# Worked problems in binder design: a 72-residue minibinder against a TlpA family protein

The target is a TlpA family protein disulfide reductase from Planctomycetales bacterium.

Target sequence: MPRVRLAHFLLLLVAIAVGCGRSEPPTVPLPLGSVLPPLSAQGWINGPPPEASDLRERAVVIVAWAYWCAPCLQEMPQLVNIQQELSELPVQFIALTAVEEDGLEETRLQLVRHQVTWPNGYGAASSLKQLGISAIPALMVFDRQGRLTWQGEYAQDLAEAIQAAMAE

Starting binder, the first working design: MTPEEKRERREEILETLELFAWSLDANAKWFAEKEEKGEMDDPDVKFTAAHVRRNMQETIEEAQELIEELKQ

The two are predicted to dock like this:
Amino acid sequence: MPRVRLAHFLLLLVAIAVGCGRSEPPTVPLPLGSVLPPLSAQGWINGPPPEASDLRERAVVIVAWAYWCAPCLQEMPQLVNIQQELSELPVQFIALTAVEEDGLEETRLQLVRHQVTWPNGYGAASSLKQLGISAIPALMVFDRQGRLTWQGEYAQDLAEAIQAAMAE
Amino acid sequence: MTPEEKRERREEILETLELFAWSLDANAKWFAEKEEKGEMDDPDVKFTAAHVRRNMQETIEEAQELIEELKQ
Repeated sequence: MPRVRLAHFLLLLVAIAVGCGRSEPPTVPLPLGSVLPPLSAQGWINGPPPEASDLRERAVVIVAWAYWCAPCLQEMPQLVNIQQELSELPVQFIALTAVEEDGLEETRLQLVRHQVTWPNGYGAASSLKQLGISAIPALMVFDRQGRLTWQGEYAQDLAEAIQAAMAE
Repeated sequence: MTPEEKRERREEILETLELFAWSLDANAKWFAEKEEKGEMDDPDVKFTAAHVRRNMQETIEEAQELIEELKQ
């Protein structure tokens, strides 16, 4: 009976989709110009991010991901390359995952494997919800005044978006 | 496509499918752990579960497309 796992999981998805309406409203995308909200997480890997006063005058890149997200992992080398190419500029990457402490070992392993050095908040479902993130991977760029200037799913345009945000 | 380009594309697809299989297994294990701990009613777990379900559906759909490409 080892093959029942995938079928059982798919049946669980159907059961939830058929339930008595939606208990939670759909996540609303964050409008451009929105102010970066305070970020909360159960804990932080690679240290906590700089405090809000220290983020002033920096572009902020929010990376929403999870260790089990294949497209997130496929994108990680490009994110690391972009961060390294822009390392002399006032840019702060901050990653958020809804994965909680019980997935911390897997989360750490992926960060080490990909040589990710920026702060990663885990157990950050409330922050992801406040950012209007309804799917991962997700990327958001906030300018030096803390306003959202760009969001996307893929890193293809990220470097240009960061540079534009820094010019603000 | 040249024979070498076709070979390289097939290798890329196989590596991607291996990652997809790993990802789906990790998702299934995540659900099993949350069910075992009795945490499926926690609002933050419900939020994460919605993302996990969406990721699994999209991963399966993309895997099916890649498998069809391999058959060509």

Structures and outcomes alike are computed, not measured: they rest on a model's own judgement of each interface, and no binding has been tested.

## 1. N55M

Q: Asn55 sits in helix 2 of the binder. What happens when N55M replaces its polar amide with a longer, nonpolar side chain?

A: This variant is a poorer predicted binder, so the working design stays as it was. Asn55 rests against the target's Trp68. With Met55 the model no longer settles on a clear placement, so there are no new contacts to read, and the old one alone doesn't explain the drop.

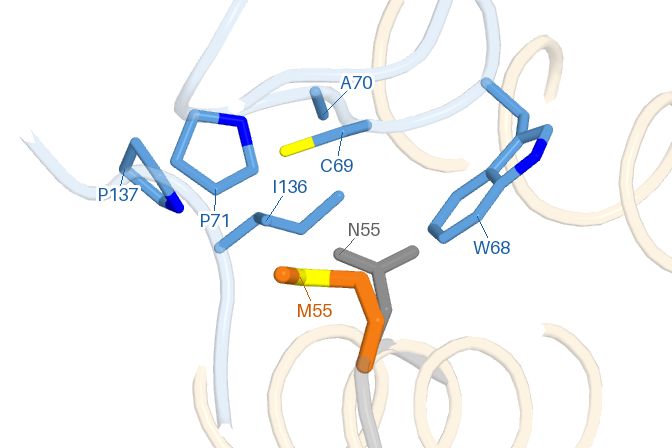
N55M laid onto the earlier design's pose, with the old side chain in gray, the new one in orange and target residues including Trp68, Ala70 and Ile136 in blue. The close-ups each come from a single predicted structure, whose polar contacts are dashed; the text goes by what most predictions agree on, which may be fewer bonds.

## 2. F20M

Q: Phe20 lies in helix 1. F20M keeps the side chain nonpolar but removes its aromatic ring. Does the interface tolerate that?

A: The mutation is predicted to be harmful and is not kept. Phe20 packs against the target's Ala70, while the Met20 variant has no placement the model trusts. Since both residues are nonpolar, the loss of the flat ring may matter more than any change in polarity.

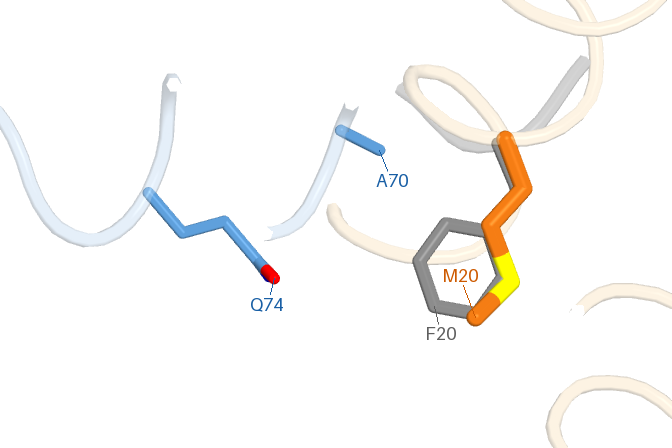
F20M laid onto the earlier design's pose, near target residues Ala70 and Gln74.

## 3. D44W

Q: Asp44 is near the start of helix 2. D44W trades a small acid for the largest aromatic side chain. Is this a gain or a loss?

A: Predicted affinity decreases, and the working design is unchanged. Asp44 touches the target's Ala125 but also lies near Glu100, a like charge. Removing that repulsion might have been expected to help, yet the model finds no reliable pose for Trp44. Its bulk is a possible cause, though the contacts can't confirm it.

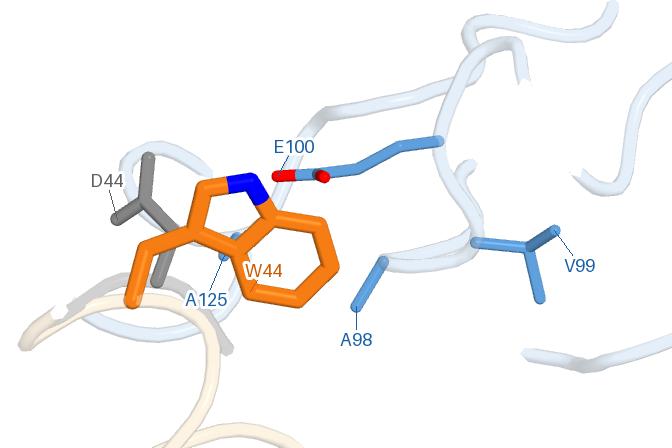
D44W laid onto the earlier design's pose, near target residues Ala98, Val99, Glu100 and Ala125.

## 4. H51M

Q: His51 is in the middle of helix 2. H51M swaps a polar ring for a flexible, nonpolar chain. How does the variant compare?

A: It is predicted to bind much more tightly, and Met51 enters the working design. His51 hydrogen-bonds to the backbone of the target's Ser134 and packs on Ser134 and Ala135. Met51 gives up the hydrogen bond, keeps both packing contacts and adds Ile136. A nonpolar side chain probably suits Ala135 and Ile136 better.

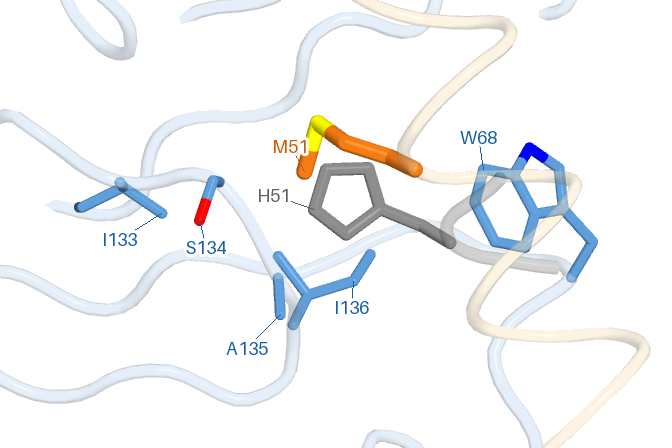
H51M near target residues Trp68, Ile133, Ser134, Ala135 and Ile136.

## 5. F47A

Q: Phe47 is one helical turn before Met51. F47A cuts its ring back to a single methyl group. What does the ring contribute?

A: A great deal, by this prediction: the variant is expected to bind far more weakly, and the mutation is dropped. Phe47 packs on the target's Thr27, Ala125, Leu128 and Lys129. Ala47 holds none of them, the binder shifts, and Met51 loses Ile136. The small side chain is presumably too short to fill the space.

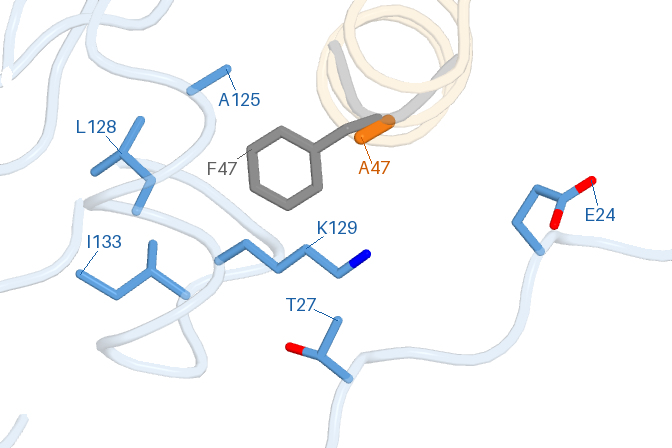
F47A near target residues Glu24, Thr27, Ala125, Leu128, Lys129 and Ile133.

## 6. M51V, N55A and A63K

Q: Three mutations in helix 2 arrive together: M51V shortens a nonpolar side chain, N55A removes an amide, and A63K adds a positive charge. What is their joint effect?

A: Together they make a poorer predicted binder, and none is carried forward. The binder takes up a different pose. Val51 leaves Ser134, Ala135 and Ile136 and only grazes Leu73, Glu106 and Gln110. Ala55 still meets Trp68 and adds Tyr67, and Lys63 gains Trp68. The lost Met51 contacts may contribute, but the three effects can't be separated.

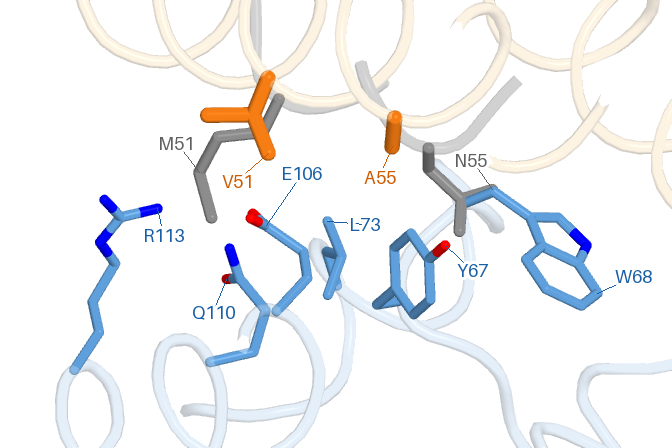
M51V and N55A, with the old binder laid onto the new pose, near target residues Tyr67, Trp68, Leu73, Glu106, Gln110 and Arg113.

## 7. W22M

Q: Trp22 is in helix 1. W22M replaces a large aromatic side chain with a slimmer nonpolar one. Does the interface need the tryptophan?

A: Apparently not: the mutation is predicted to be harmless, with affinity about the same, and the working design keeps Trp22. That residue packs on the target's Tyr67 and Trp68, whereas Met22 keeps only Trp68. The binder's Ala26 picks up Tyr67, which may make up for the difference.

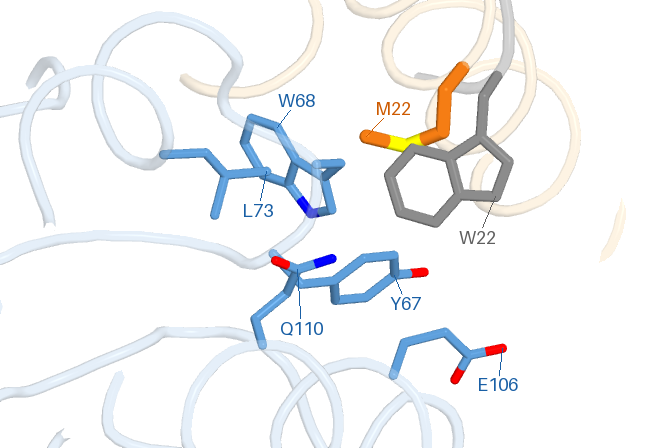
W22M near target residues Tyr67, Trp68, Leu73, Glu106 and Gln110.

## 8. L19M, K34H and T48F

Q: This variant combines L19M and K34H in helix 1 with T48F in helix 2. Do they work as a set?

A: Predicted affinity is far lower, and all three are set aside. Met19 keeps the contacts of Leu19 with the target's Ala70 and Gln74. Phe48 keeps Ala98 and adds Trp68 and Val99. Lys34, however, has salt bridges with Glu100 and Asp102, and His34 only brushes Asp102. That lost charge pairing is a plausible cause, but no single mutation is isolated here.

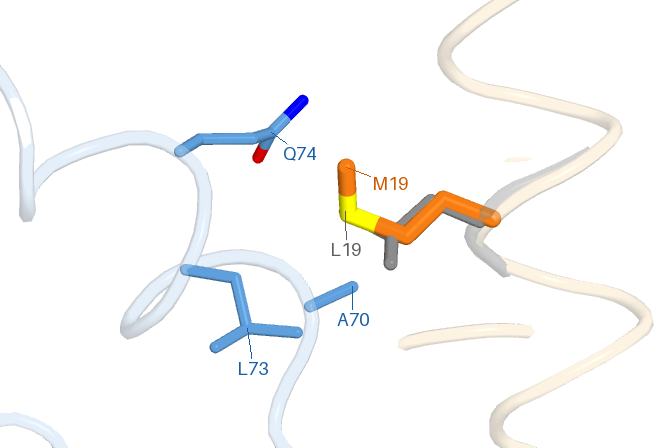
L19M, with the old binder laid onto the new pose, near target residues Ala70, Leu73 and Gln74.

## 9. E33R, K46R and E58F

Q: E33R reverses a charge in helix 1. In helix 2, K46R keeps a positive charge and E58F turns an acid into an aromatic. How does the trio fare?

A: The trio is a better predicted binder, and all three join the working design. Glu33 sits near the target's Asp102, a like charge; Arg33 hydrogen-bonds to that residue's backbone, packs on it and forms a salt bridge with Glu106. Arg46 pairs with Glu24, which Lys46 hardly reaches, and Phe58 gains Pro71. Opposite charges now meet where like charges did, a likely benefit, though credit can't be divided among the three.

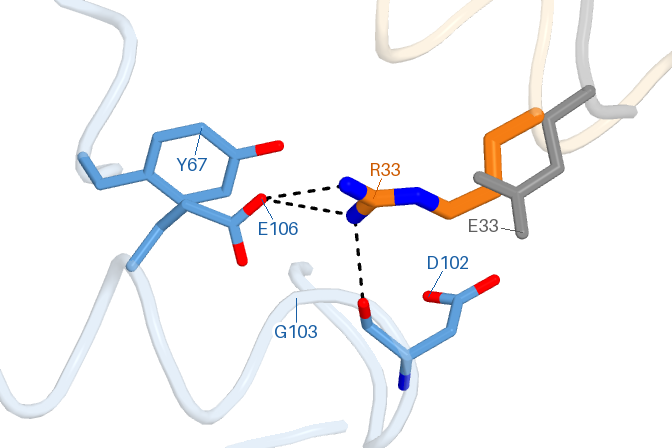
E33R near target residues Tyr67, Asp102, Gly103 and Glu106.

## 10. S23L

Q: Ser23 is a small polar residue in helix 1. S23L makes it larger and nonpolar. Does extra packing pay?

A: No; the variant is predicted to bind far more weakly, and Ser23 stays. Ser23 hydrogen-bonds to the backbone of the target's Trp68 and packs on Ala70. Leu23 packs on Trp68, Ala70 and Leu73, but its side chain can't hydrogen-bond. The pose shifts, and Leu19 loses Ala70 and Gln74. The missing hydrogen bond and the added bulk are both possible reasons.

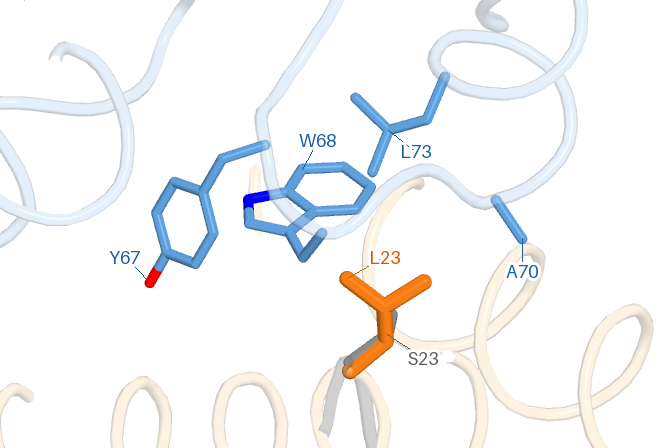
S23L, with the old binder laid onto the new pose, near target residues Tyr67, Trp68, Ala70 and Leu73.

## 11. P43L

Q: Pro43 stands at the start of helix 2. What does P43L do?

A: Predicted affinity doesn't change noticeably, and the working design keeps proline. Pro43 and Leu43 alike make only marginal contact with the target's Glu24 and Lys129, so the side chain probably has little influence here.

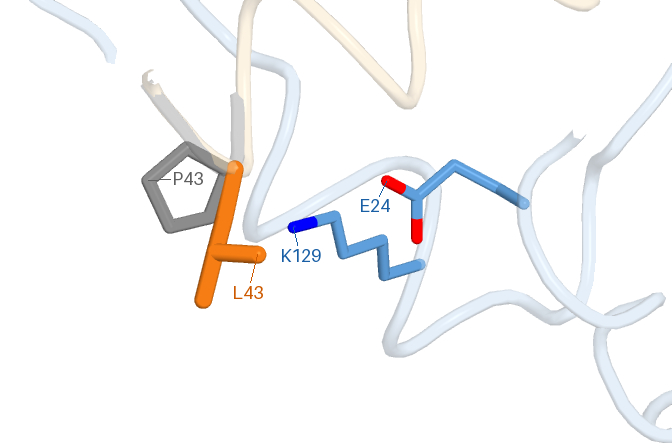
P43L near target residues Glu24 and Lys129.

## 12. V52A

Q: Val52 is in helix 2, beside Met51. V52A trims it to a methyl group. Is the smaller side chain a handicap?

A: Quite the reverse: predicted affinity is higher, and Ala52 enters the working design. Val52 and Ala52 both pack on the target's Trp68. With alanine in place, the binder's Trp30 also reaches Trp68, and Phe47 gains Ala98. Less bulk may let these neighbors settle closer.

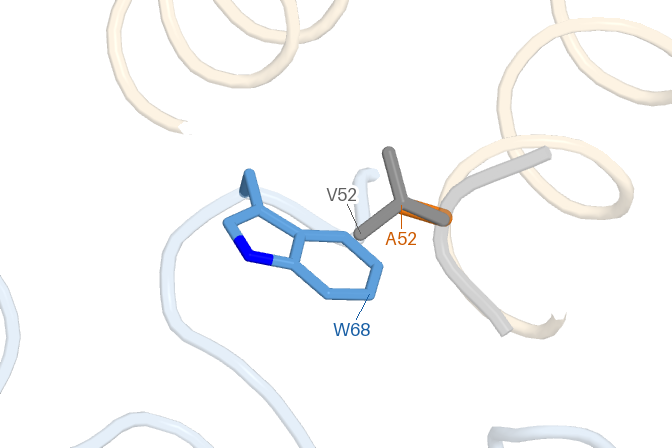
V52A near target residue Trp68.

## 13. P43D

Q: Position 43 comes up again, now with an acid. Does P43D alter the picture?

A: It is predicted to be harmless, no better and no worse, so the working design stands. Pro43 only skims the target's Lys129, and Asp43 skims Glu24 and Lys129. One is a like charge and the other an opposite one, but both contacts are slight.

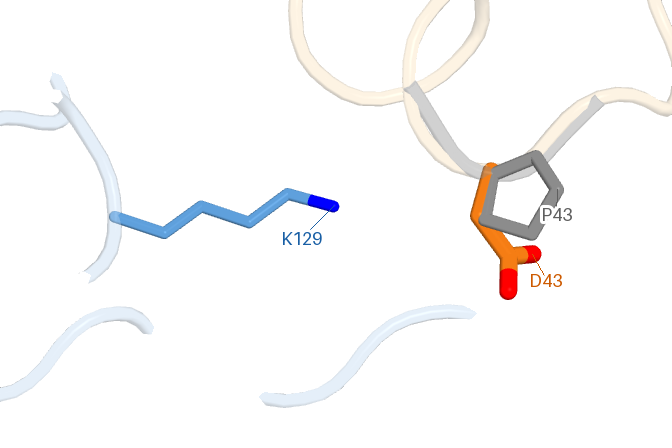
P43D near target residue Lys129.

## 14. L19Q, K34I and R46I

Q: L19Q makes a nonpolar residue polar, while K34I and R46I remove positive charges. What does the combination cost?

A: The cost is large: this is a much poorer predicted binder, and nothing is kept. Gln19 hydrogen-bonds to the target's Gln74 but loses the packing on Ala70. Ile34 gives up salt bridges with Glu100 and Asp102, and Ile46 loses the one with Glu24, packing on Arg22 instead. Losing charge pairs on an acidic patch probably hurts, but the shares are unknown.

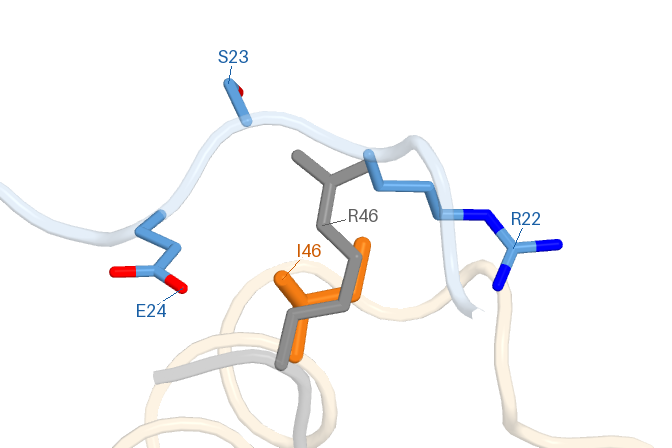
R46I near target residues Arg22, Ser23 and Glu24.

## 15. N27M, R33K and R46E

Q: N27M and R33K alter helix 1, and R46E reverses a charge in helix 2. How does this variant compare?

A: Its predicted affinity is about equal to that of the working design, which stays in place. Met27 still packs on the target's Trp68, and Lys33 repeats all of Arg33's contacts with Asp102 and Glu106. Glu46 loses the salt bridge with Glu24 and touches nothing steadily. That pair may therefore matter little, unless another mutation offsets its loss.

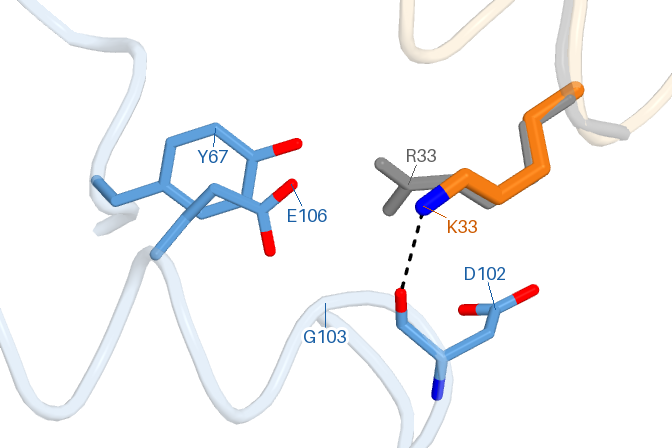
R33K near target residues Tyr67, Asp102, Gly103 and Glu106.

## 16. D44M

Q: Position 44 returns with D44M, a nonpolar side chain slimmer than tryptophan. Does it fit?

A: It is predicted to be neutral, and Asp44 remains. Asp44 packs on the target's Ala125 and has a salt bridge with Lys129, but lies near the like charge of Glu100. Met44 packs on Ala125 and Ser126 with no charge effects, good or bad. Those may roughly cancel.

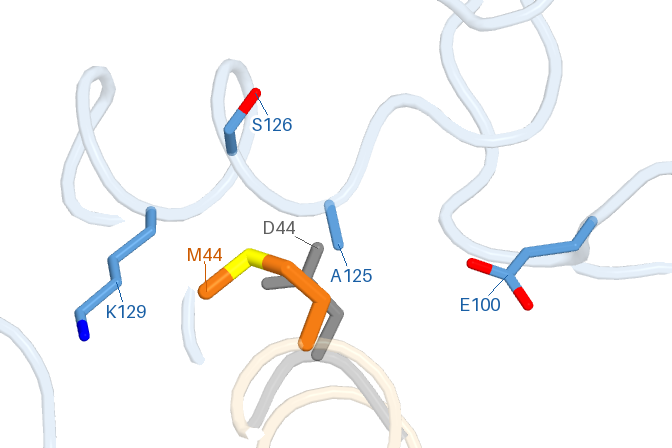
D44M near target residues Glu100, Ala125, Ser126 and Lys129.

## 17. F47A, M51T and F58E

Q: Three helix 2 positions change at once: F47A, M51T and F58E. Each shrinks a nonpolar side chain or makes it polar. What follows?

A: The variant is predicted to bind far more weakly, and the working design is kept. Ala47 loses every contact of Phe47, and Glu58 loses the target's Pro71. Thr51 hydrogen-bonds to the backbone of Ser134 and keeps Ile136, but not its packing on Ser134 and Ala135. F47A does similar damage alone, so it is probably a major part of this result; the other two remain unresolved.

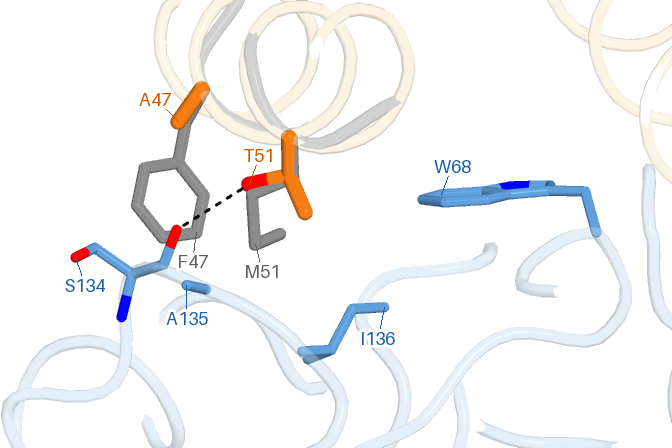
M51T and F47A, with the old binder laid onto the new pose, near target residues Trp68, Ser134, Ala135 and Ile136.

## 18. Q57E

Q: Gln57 is in helix 2. Does Q57E, which adds a negative charge, register at all?

A: Hardly: predicted affinity is unchanged, and Gln57 stays. Neither side chain has a steady contact with the target, which fits the flat result.

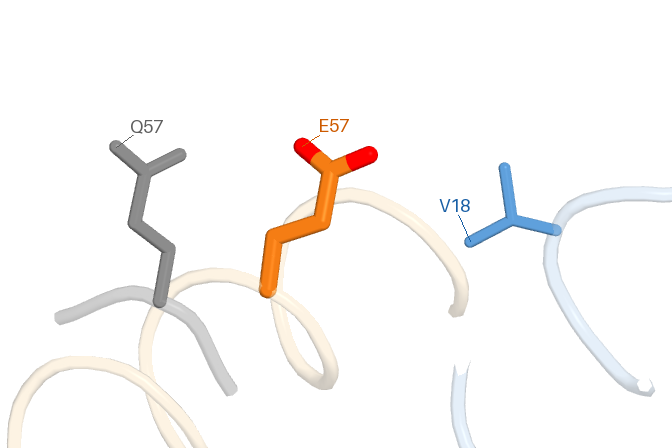
Q57E near target residue Val18.

## 19. R33K

Q: Here R33K is tested on its own. Does the kind of positive side chain matter in this part of helix 1?

A: Not by this prediction: the two are equivalent, and the working design keeps Arg33. Lys33 makes the same backbone hydrogen bond to the target's Asp102, the same packing and the same salt bridge with Glu106. A positive charge seems to be enough.

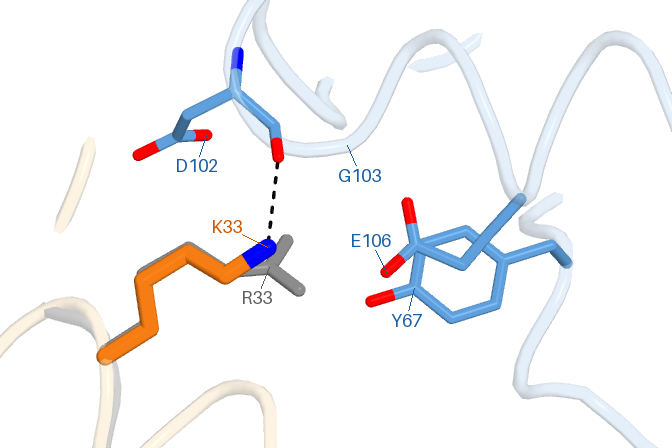
R33K near target residues Tyr67, Asp102, Gly103 and Glu106.

## The final design

The best design overall is the one reached with V52A. It carries E33R, K46R, H51M, V52A and E58F, and is a far better predicted binder than the start.

Final sequence: MTPEEKRERREEILETLELFAWSLDANAKWFARKEEKGEMDDPDVRFTAAMARRNMQFTIEEAQELIEELKQ

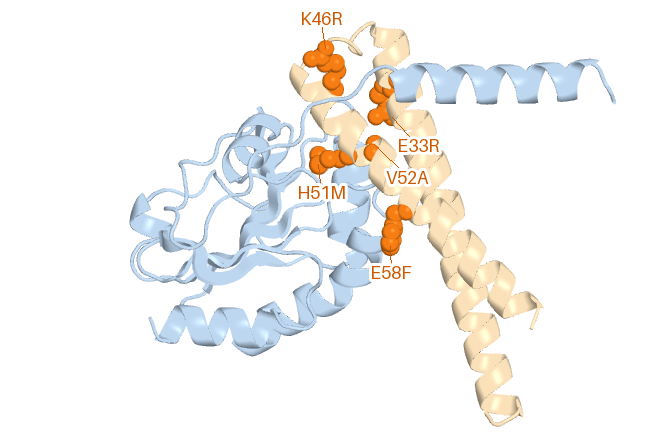
The whole final complex, target in pale blue and binder in pale orange, with the side chains that differ from the start shown as orange spheres.

## What this target wants from a binder

The predictions favor a nonpolar core from helix 2. Position 47 has the clearest need: a large aromatic that fills the space around Ala98, Ala125, Leu128 and Lys129. Position 51 favors methionine over histidine, against Ser134, Ala135 and Ile136; valine and threonine appear only in losing combinations. Around Trp68, position 52 favors a small alanine, while methionine at position 55 is unfavorable.

In helix 1, position 23 calls for a small side chain that can hydrogen-bond to the backbone of Trp68, and position 20 favors phenylalanine over methionine. Position 22 is more forgiving.

The acidic patch of Glu100, Asp102 and Glu106 favors positive charge. At position 33, arginine and lysine serve equally well. Lysine at position 34 is worth keeping, since both variants that lose it fall far, though always alongside other changes. Position 46 is less certain: its salt bridge with Glu24 can disappear without a predicted loss. An aromatic at position 58 is promising but never isolated.

Positions 43 and 57 have little influence in the changes tried, and position 44 accepts methionine but not, in the starting design, tryptophan. The main things to avoid are shrinking Phe47, putting bulk at position 23, and giving up positive charge opposite the acidic patch.